# Substitutions in a minibinder against a pentapeptide repeat protein

We begin with an 80-residue minibinder modelled against a pentapeptide repeat-containing protein from Bacillota.

Target sequence: MKLIEPKLSYIEKTTFDECLKEMKFQDIHIDENYEREMNLDHLTFDGCLFENIDFNTIQLNHIDLIDVTFDKCDLSNQNFDHQYLNRVQFKNCKLTGTTFIETNLKDVLFENCQGRYSNYASSSLQNVYFKHTDLQEASFYDTHCKKIELKDTSLIRCELTSLHHKGLDVSSCQIQGALFDLQSLKNLVINDFQAVDLIGILGVKVK

Starting design: MDEELRKKLNKWLRLRAKTDIYRSGLPVTALPPRLVVASLRVDGDRATAVLESEDGEERYELEVDITNPRFPKVTAVRRL

Predicted complex (target, then binder):
């Protein structure tokens, strides 16, 4: 899949303390943790590189992301619901329990991420790539995919009912216990071994 | 109870319940892939919902703060 990458040509190294002076996160590179409790609300991260940041003490609320890379960050239990993400990369990140409910994602990469219990319900995915990512027990309920790719990604016990897609390929994925309905099965691309797991939806037994 | 509020809250729970149960720290080994709202009771600025798996074998009760109905918040979770 060809994604438009984040535009990070003009970033300058700084700290959270510096950005907080004007409550502005634009054209920055942060690689030092913020050790105090902080709540960021109704902001846009625009042209940002975050490296090795633990967001455990930083609550993100109603944050839009434009031209952002998170590399080796812990974003567990963060809330991106109802937001807009454009040209974003999550690389080597922990996204456990992170939500993207009713979120618009365009040109977004998830690479080598831990996304167990993450939630994409009712989101809109346009040019989104999950690569080598753990999505066990995640939800894609009622998710609308214009263009999505999955490679070597775990979907074990995922909810995929009411998923709208055009030929989603799960043939490189683990799908044990994933829940599909007739809509999400239509035009789904699978491998031979997966067919046995999925035919049980029709009540068919394999001896 | 306002039918529109109940409808919005039911939808909100359907989208979030699995994640909010995980976030509560309740000791579960694995959650079912799908949970649906079995009942919903609204009492002032609070709501109580029961979520259950399709086979009815797993049931959870969620308390929800709806002081601001635009931003509901799950405040407690217990397994039934």
């Amino acid at each position: 899949m060809k994604l438009i990458e984040p535009k990070l040509s003009y970033i300058e190294k700084t700290t959270f303390d510096e950005c907080l002076k004007e409550m502005k996160f634009q054209d920055i590179h942060i690689d030092e943790n913020y050790e105090r409790e902080m709540n960021l609300d109704h902001l846009t991260f625009d042209g940002c590189l975050f490296e090795n940041i633990d967001f455990n003490t930083i609550q993100l609320n109603h944050i839009d992301l434009i031209d952002v890379t998170f590399d080796k960050c812990d974003l567990s239990n963060q809330n991106f619901d109802h937001q807009y993400l454009n040209r974003v990369q999550f690389k080597n990140c922990k996204l456990t329990g992170t939500t993207f409910i009713e979120t618009n994602l365009k040109d977004v990469l998830f690479e080598n991420c831990q996304g167990r219990y993450s939630n994409y319900a009712s989101s809109s995915l346009q040019n989104v790539y999950f690569k080598h990512t753990d999505l066990q027990e995640a939800s894609f309920y009622d998710t609308h995919c214009k263009k999505i790719e999955l490679k070597d990604t775990s979907l074990i016990r995922c909810e995929l009912t009411s998923l709208h897609h055009k030929g989603l390929d799960v043939s490189s994925c683990q799908i044990q216990g994933a829940l599909f309905d007739l809509q999400s099965l239509k035009n789904l691309v699978i491998n031979d071994f997966q067919a046995v797991d999925l035919i049980g939806i029709l009540g068919v037994k394999v001896k | 109870m306002d039918e529109e509020l109940r409808k919005k809250l039911n939808k909100w729970l359907r989208l979030r319940a699995k994640t909010d149960i995980y976030r509560s720290g309740l000791p579960v080994t694995a959650l079912p892939p799908r949970l649906v709202v079995a009942s919903l009771r609204v009492d002032g600025d609070r709501a109580t919902a029961v979520l259950e798996s399709e086979d009815g074998e797993e049931r959870y009760e969620l308390e929800v703060d709806i002081t601001n109905p635009r931003f509901p918040k799950v405040t407690a979770v217990r397994r039934l």

The binder lays its first helix across the target's loops. Along that helix, Lys11, Arg14 and Arg16 form salt bridges, Leu15 and Tyr22 provide packing, and Lys18, Thr19 and Arg23 make hydrogen bonds. Binder loop residues Ala30, Leu31, Pro33 and Arg34 touch target Tyr117, Arg157, Glu159 and Leu179, while binder Phe71 rests on target His62.

Every structure and effect here is computed, and none is measured. We compare each variant with the reference, meaning the best design up to that point.

## 1. p.Arg16Leu

Binder Arg16, on the first helix, forms a salt bridge with target Asp81 and packs against Ile101. Leucine here is predicted to weaken binding greatly. The variant has no reliable pose, so we cannot read new contacts. Leucine could offer Ile101 a nonpolar surface, but it has no charge for Asp81, which may explain the loss.

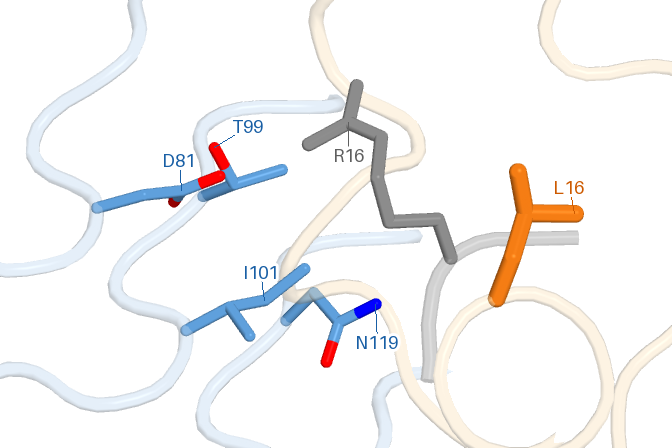
p.Arg16Leu overlaid on the reference pose, with the old side chain gray, the new one orange, and target Asp81, Thr99, Ile101 and Asn119 blue. Here and below, any dashes link polar atoms that lie close in one sampled model; only those that persist from model to model count as bonds in the text.

## 2. p.Arg23Gln

Further along the helix, Arg23 lies against target Asn77 and hydrogen-bonds to the backbone of Gln78 and Gly97. The change to glutamine is predicted to be neutral.

Gln23 keeps the Asn77 and Gly97 contacts but drops Gln78. Elsewhere, binder Arg16 gains a hydrogen bond to target Thr99, while binder Lys18 and Ala30 lose packing on target Glu137 and Arg157, respectively. An uncharged hydrogen-bond donor seems sufficient here. The reference keeps arginine.

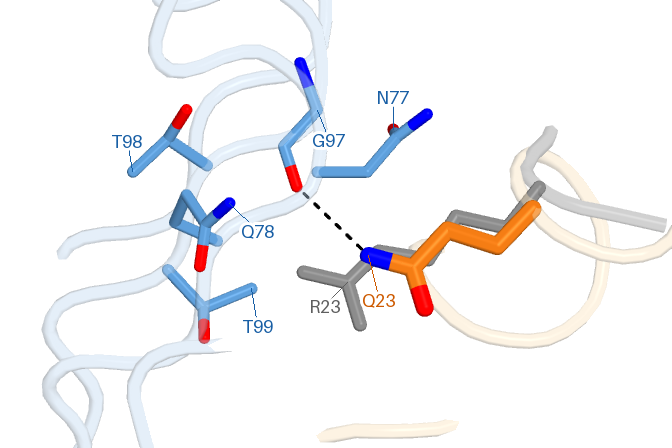
p.Arg23Gln beside target Asn77, Gln78, Gly97, Thr98 and Thr99.

## 3. p.Tyr22Leu

Next door, the ring of binder Tyr22 rests on target Thr96, Gly97 and Tyr117. Leucine is strongly disfavored by the calculation, and no trustworthy pose emerges. Glycine leaves the target backbone exposed, and a flat ring probably covers that surface better than a shorter, branched side chain can.

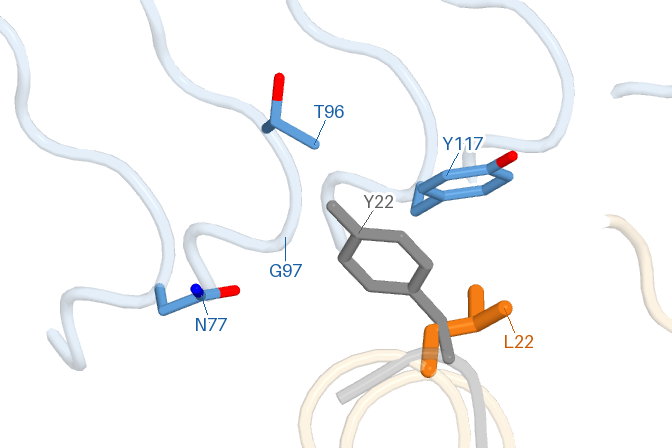
p.Tyr22Leu with target Asn77, Thr96, Gly97 and Tyr117.

## 4. p.Arg16Val

We return to Arg16, the binder's link to target Asp81 and Ile101. Valine brings a large predicted loss, with the binder's placement left uncertain. Like leucine, it cannot form the salt bridge, and it is also shorter and less suited to a helix.

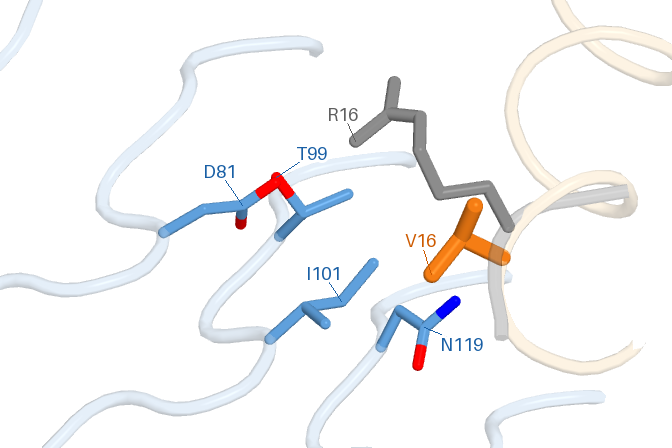
p.Arg16Val superposed on the reference pose near target Asp81, Thr99, Ile101 and Asn119.

## 5. p.Leu31Asn

In the binder loop after the helix, Leu31 packs against target Tyr117. With asparagine, the design comes out far behind in the prediction and has no dependable pose. The two side chains are similar in size, so the likely problem is a polar amide where the tyrosine ring had a nonpolar partner.

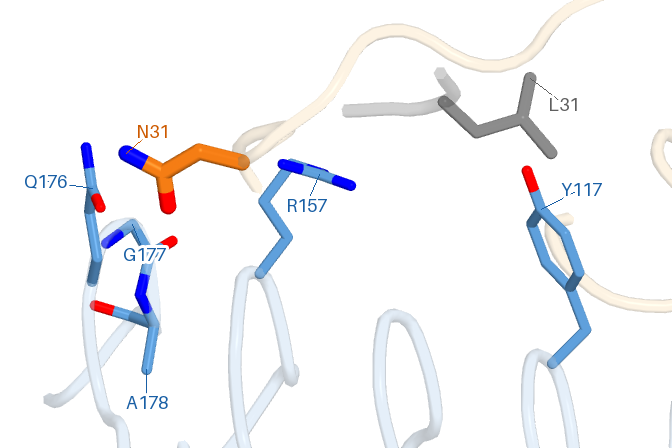
p.Leu31Asn placed on the reference pose, with target Tyr117, Arg157, Gln176, Gly177 and Ala178.

## 6. p.Arg16Phe

Now an aromatic ring replaces the arginine that pairs with target Asp81 and leans on Ile101. This is predicted to be highly deleterious, and the complex cannot be modelled with confidence. Extra nonpolar bulk apparently does not make up for the missing charge.

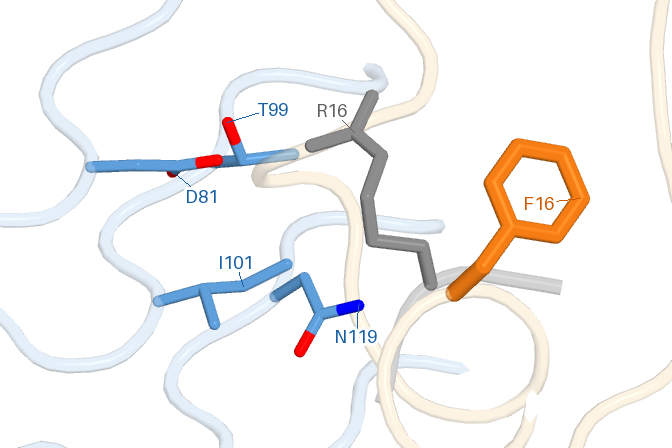
p.Arg16Phe overlaid on the reference pose beside target Asp81, Thr99, Ile101 and Asn119.

## 7. p.Ala30Pro

Ala30, in the binder loop, makes contact with target Arg157. Proline is predicted to strengthen binding, and this variant becomes the reference.

Pro30 packs against both Arg157 and Glu137. The helix gains contacts too: binder Arg16 and Arg23 hydrogen-bond to target Asn79, and binder Lys18 packs on target Tyr117. Proline adds a compact nonpolar ring and restricts the backbone, so it may hold the loop in a shape that seats the whole binder better.

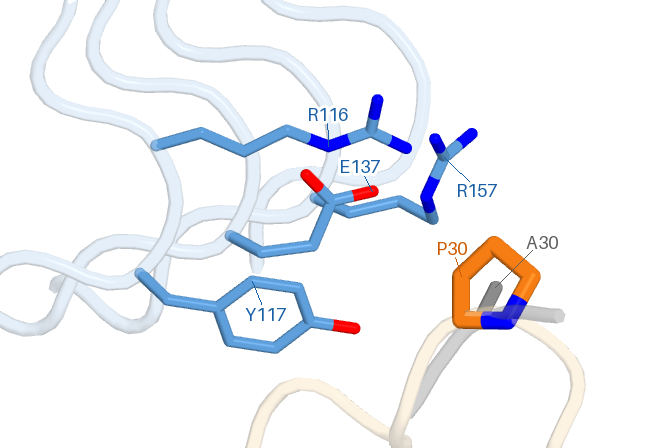
p.Ala30Pro among target Arg116, Tyr117, Glu137 and Arg157.

## 8. p.Tyr22Phe

This substitution removes the hydroxyl from the binder ring that lies on target Thr96, Gly97 and Tyr117. The result is a predicted gain, and we carry Phe22 forward alongside Pro30.

Phenylalanine touches the same residues, so the contacts alone do not explain the improvement. Perhaps the hydroxyl costs some desolvation without earning a hydrogen bond to the target. Taken with the leucine result, this suggests that the ring is what matters.

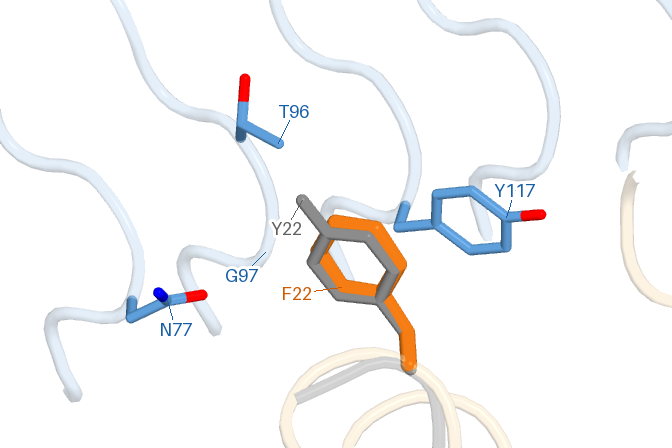
p.Tyr22Phe against target Asn77, Thr96, Gly97 and Tyr117.

## 9. p.Pro30Ile

The reference now has Pro30 packed against target Glu137 and Arg157. Swapping it for isoleucine is predicted to weaken binding sharply.

Ile30 keeps only Arg157, although binder Thr19 gains a hydrogen bond to the backbone of target Tyr117. Since alanine serves here in the starting design, losing proline's rigidity is unlikely to be the whole story. A bulky, branched side chain may simply fit this spot poorly.

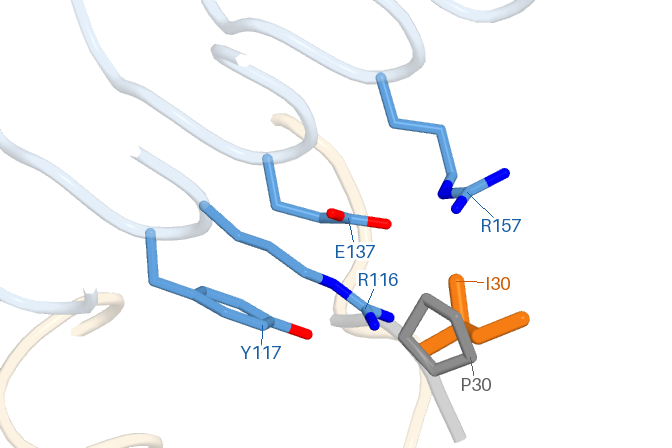
p.Pro30Ile with target Arg116, Tyr117, Glu137 and Arg157.

## 10. p.Arg16Tyr

In the current reference, binder Arg16 hydrogen-bonds to target Asn79 as well as contacting Asp81 and Ile101. Tyrosine comes out well behind in the prediction, without a credible pose. Its hydroxyl can donate a hydrogen bond, but that seems no replacement for a flexible, positively charged side chain. Leucine, valine, phenylalanine and tyrosine all give up the salt bridge, their most plausible shared defect.

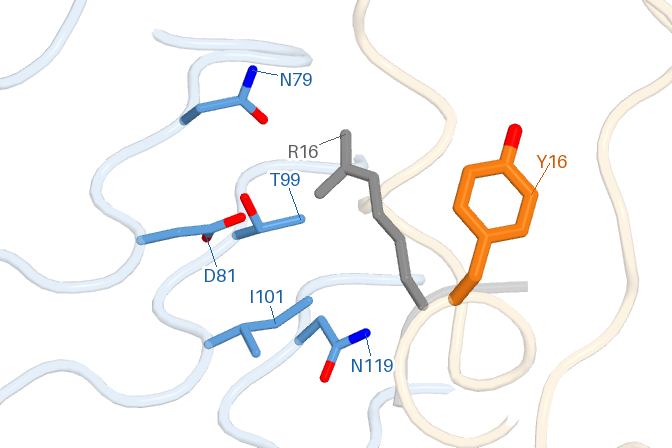
p.Arg16Tyr superposed on the reference pose, with target Asn79, Asp81, Thr99, Ile101 and Asn119.

## 11. p.Leu31Arg

Binder Leu31 packs on target Tyr117 and, in this reference, also hydrogen-bonds to it through its own backbone. The calculation heavily disfavors arginine.

Arg31 loses both contacts and only grazes target Arg157, a like charge. The interface rearranges: binder Arg14 trades its salt bridge with target Glu159 for a hydrogen bond to Tyr141, and binder Pro30 leaves target Glu137. Binder Lys18 now forms a salt bridge with Glu137, and binder Val28 meets Tyr117, but these additions do not compensate. As with asparagine, a polar side chain seems a poor partner for this ring.

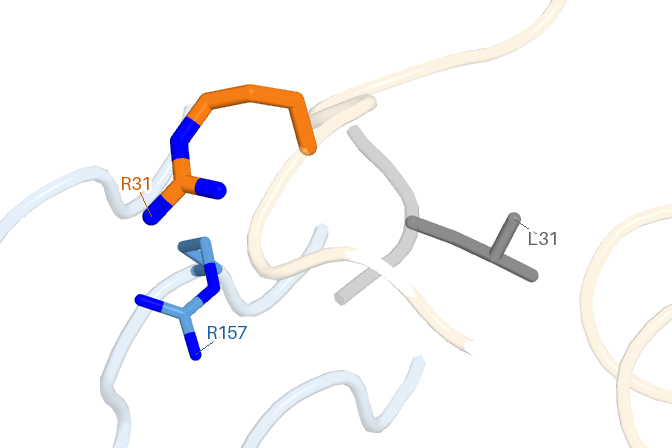
p.Leu31Arg near target Arg157, with the reference binder laid onto the variant's pose.

## 12. p.Asp20Glu

Asp20 lies on the binder's first helix and has no consistent contact with the target. Glutamate is predicted to be beneficial, so Glu20 joins the reference.

It makes no steady target contact either, leaving the gain unexplained by the interface. Glutamate generally suits helices better than aspartate does, so it may stabilize the helix that presents the contacting side chains.

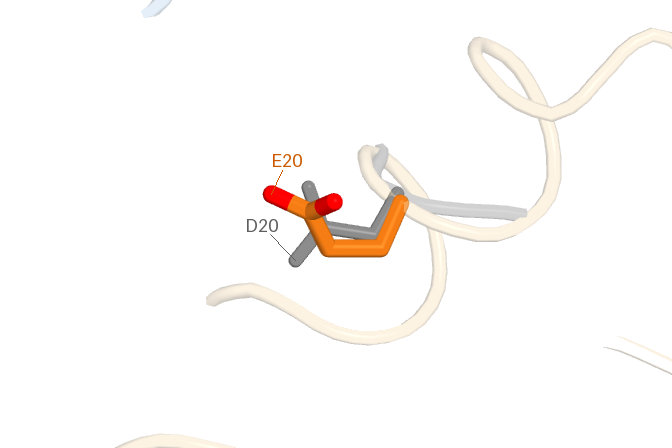
p.Asp20Glu, with no target residue near enough to draw.

## 13. p.Leu15Ser

Binder Leu15 nestles among target Ile101, Glu102, Ala121, Ser122 and Tyr141, while its backbone hydrogen-bonds to Asn119. Serine produces a steep predicted loss.

Only the backbone bond survives at this position. Binder Lys11 also loses its salt bridge to target Glu102, and binder Arg16 and Arg23 lose their hydrogen bonds to target Asn79. A small polar side chain probably leaves the patch unfilled and loosens the helix on both sides.

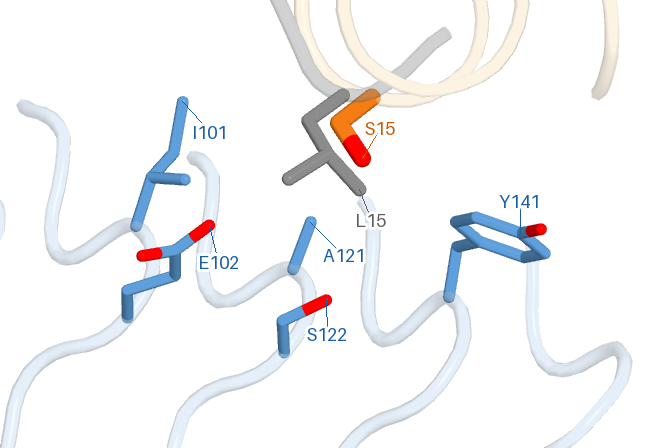
p.Leu15Ser among target Ile101, Glu102, Ala121, Ser122 and Tyr141.

## 14. p.Pro33Phe

Back in the binder loop, Pro33 sits against target Glu159 and Leu179. Phenylalanine is predicted to be severely deleterious.

Phe33 keeps Leu179 but touches Arg157 in place of Glu159. Binder Lys18 loses its packing on target Tyr117, binder Leu31 loses its backbone bond to that residue, and binder Pro30 parts from target Glu137. The larger ring, or the freer backbone, probably shifts the loop out of position.

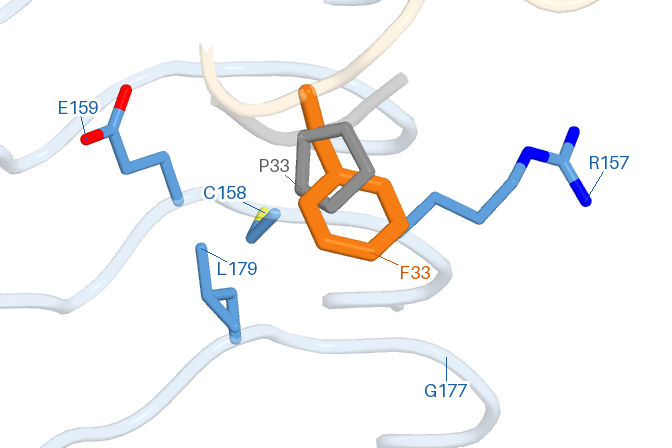
p.Pro33Phe beside target Arg157, Cys158, Glu159, Gly177 and Leu179.

## 15. p.Lys18Phe

On the helix, binder Lys18 lies along target Tyr117 and hydrogen-bonds to the backbone of Glu137. Phenylalanine leaves the design far behind in the prediction.

The ring still packs on Tyr117 but cannot make the hydrogen bond. Also lost are the salt bridge from binder Arg14 to target Glu159, the packing of binder Pro30 on target Glu137, and the backbone bond from binder Leu31 to target Tyr117. Lysine seems to fit because it offers both a slender nonpolar stem and a polar tip.

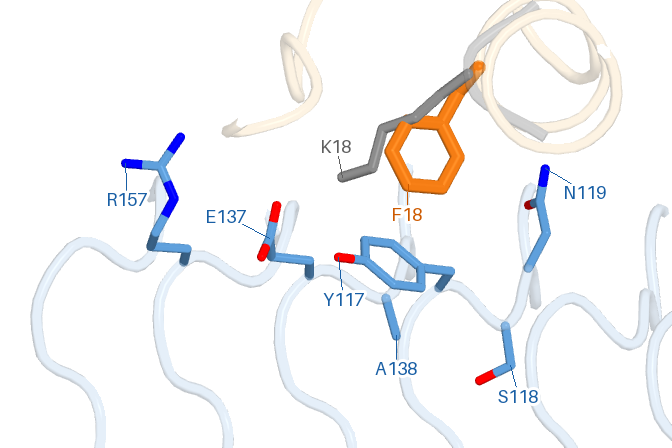
p.Lys18Phe with target Tyr117, Ser118, Asn119, Glu137, Ala138 and Arg157.

## What the target asks of a binder

The best design overall is p.Asp20Glu/p.Tyr22Phe/p.Ala30Pro. It comes out far ahead of the start in the prediction, and its interface is modelled with confidence.

Final design: MDEELRKKLNKWLRLRAKTEIFRSGLPVTPLPPRLVVASLRVDGDRATAVLESEDGEERYELEVDITNPRFPKVTAVRRL

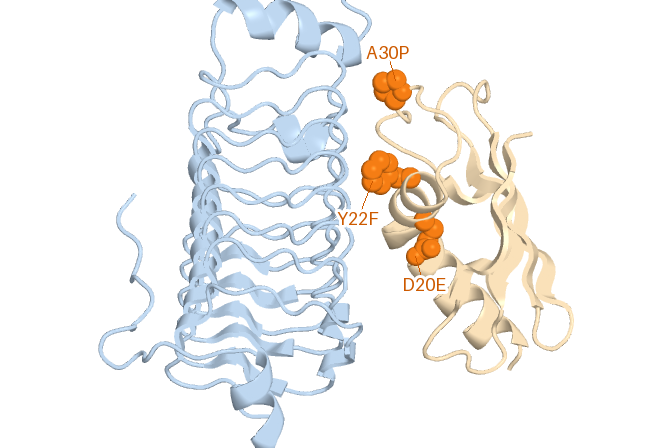
The final complex, with the target pale blue, the binder pale orange, and side chains that differ from the start as orange spheres.

The predictions favor a binder helix that combines nonpolar anchors with long polar side chains. Leu15 fills the patch between target Ile101 and Tyr141, and an aromatic ring at binder position 22, preferably phenylalanine, covers target Thr96, Gly97 and Tyr117. Binder Arg16 supplies a positive charge for target Asp81, and binder Lys18 reaches the backbone of target Glu137. Position 23 accepts arginine or glutamine, and glutamate is preferred to aspartate at position 20, away from the target. Binder Lys11, Arg14, Thr19 and Arg34 also make contacts, but their requirements remain untested.

In the binder loop, the calculations favor compact prolines at positions 30 and 33, with a nonpolar Leu31 against target Tyr117. They argue against bulky replacements for those prolines, polar side chains at 15 or 31, leucine in place of the ring at 22, and hydrophobic or aromatic residues in place of Arg16 or Lys18.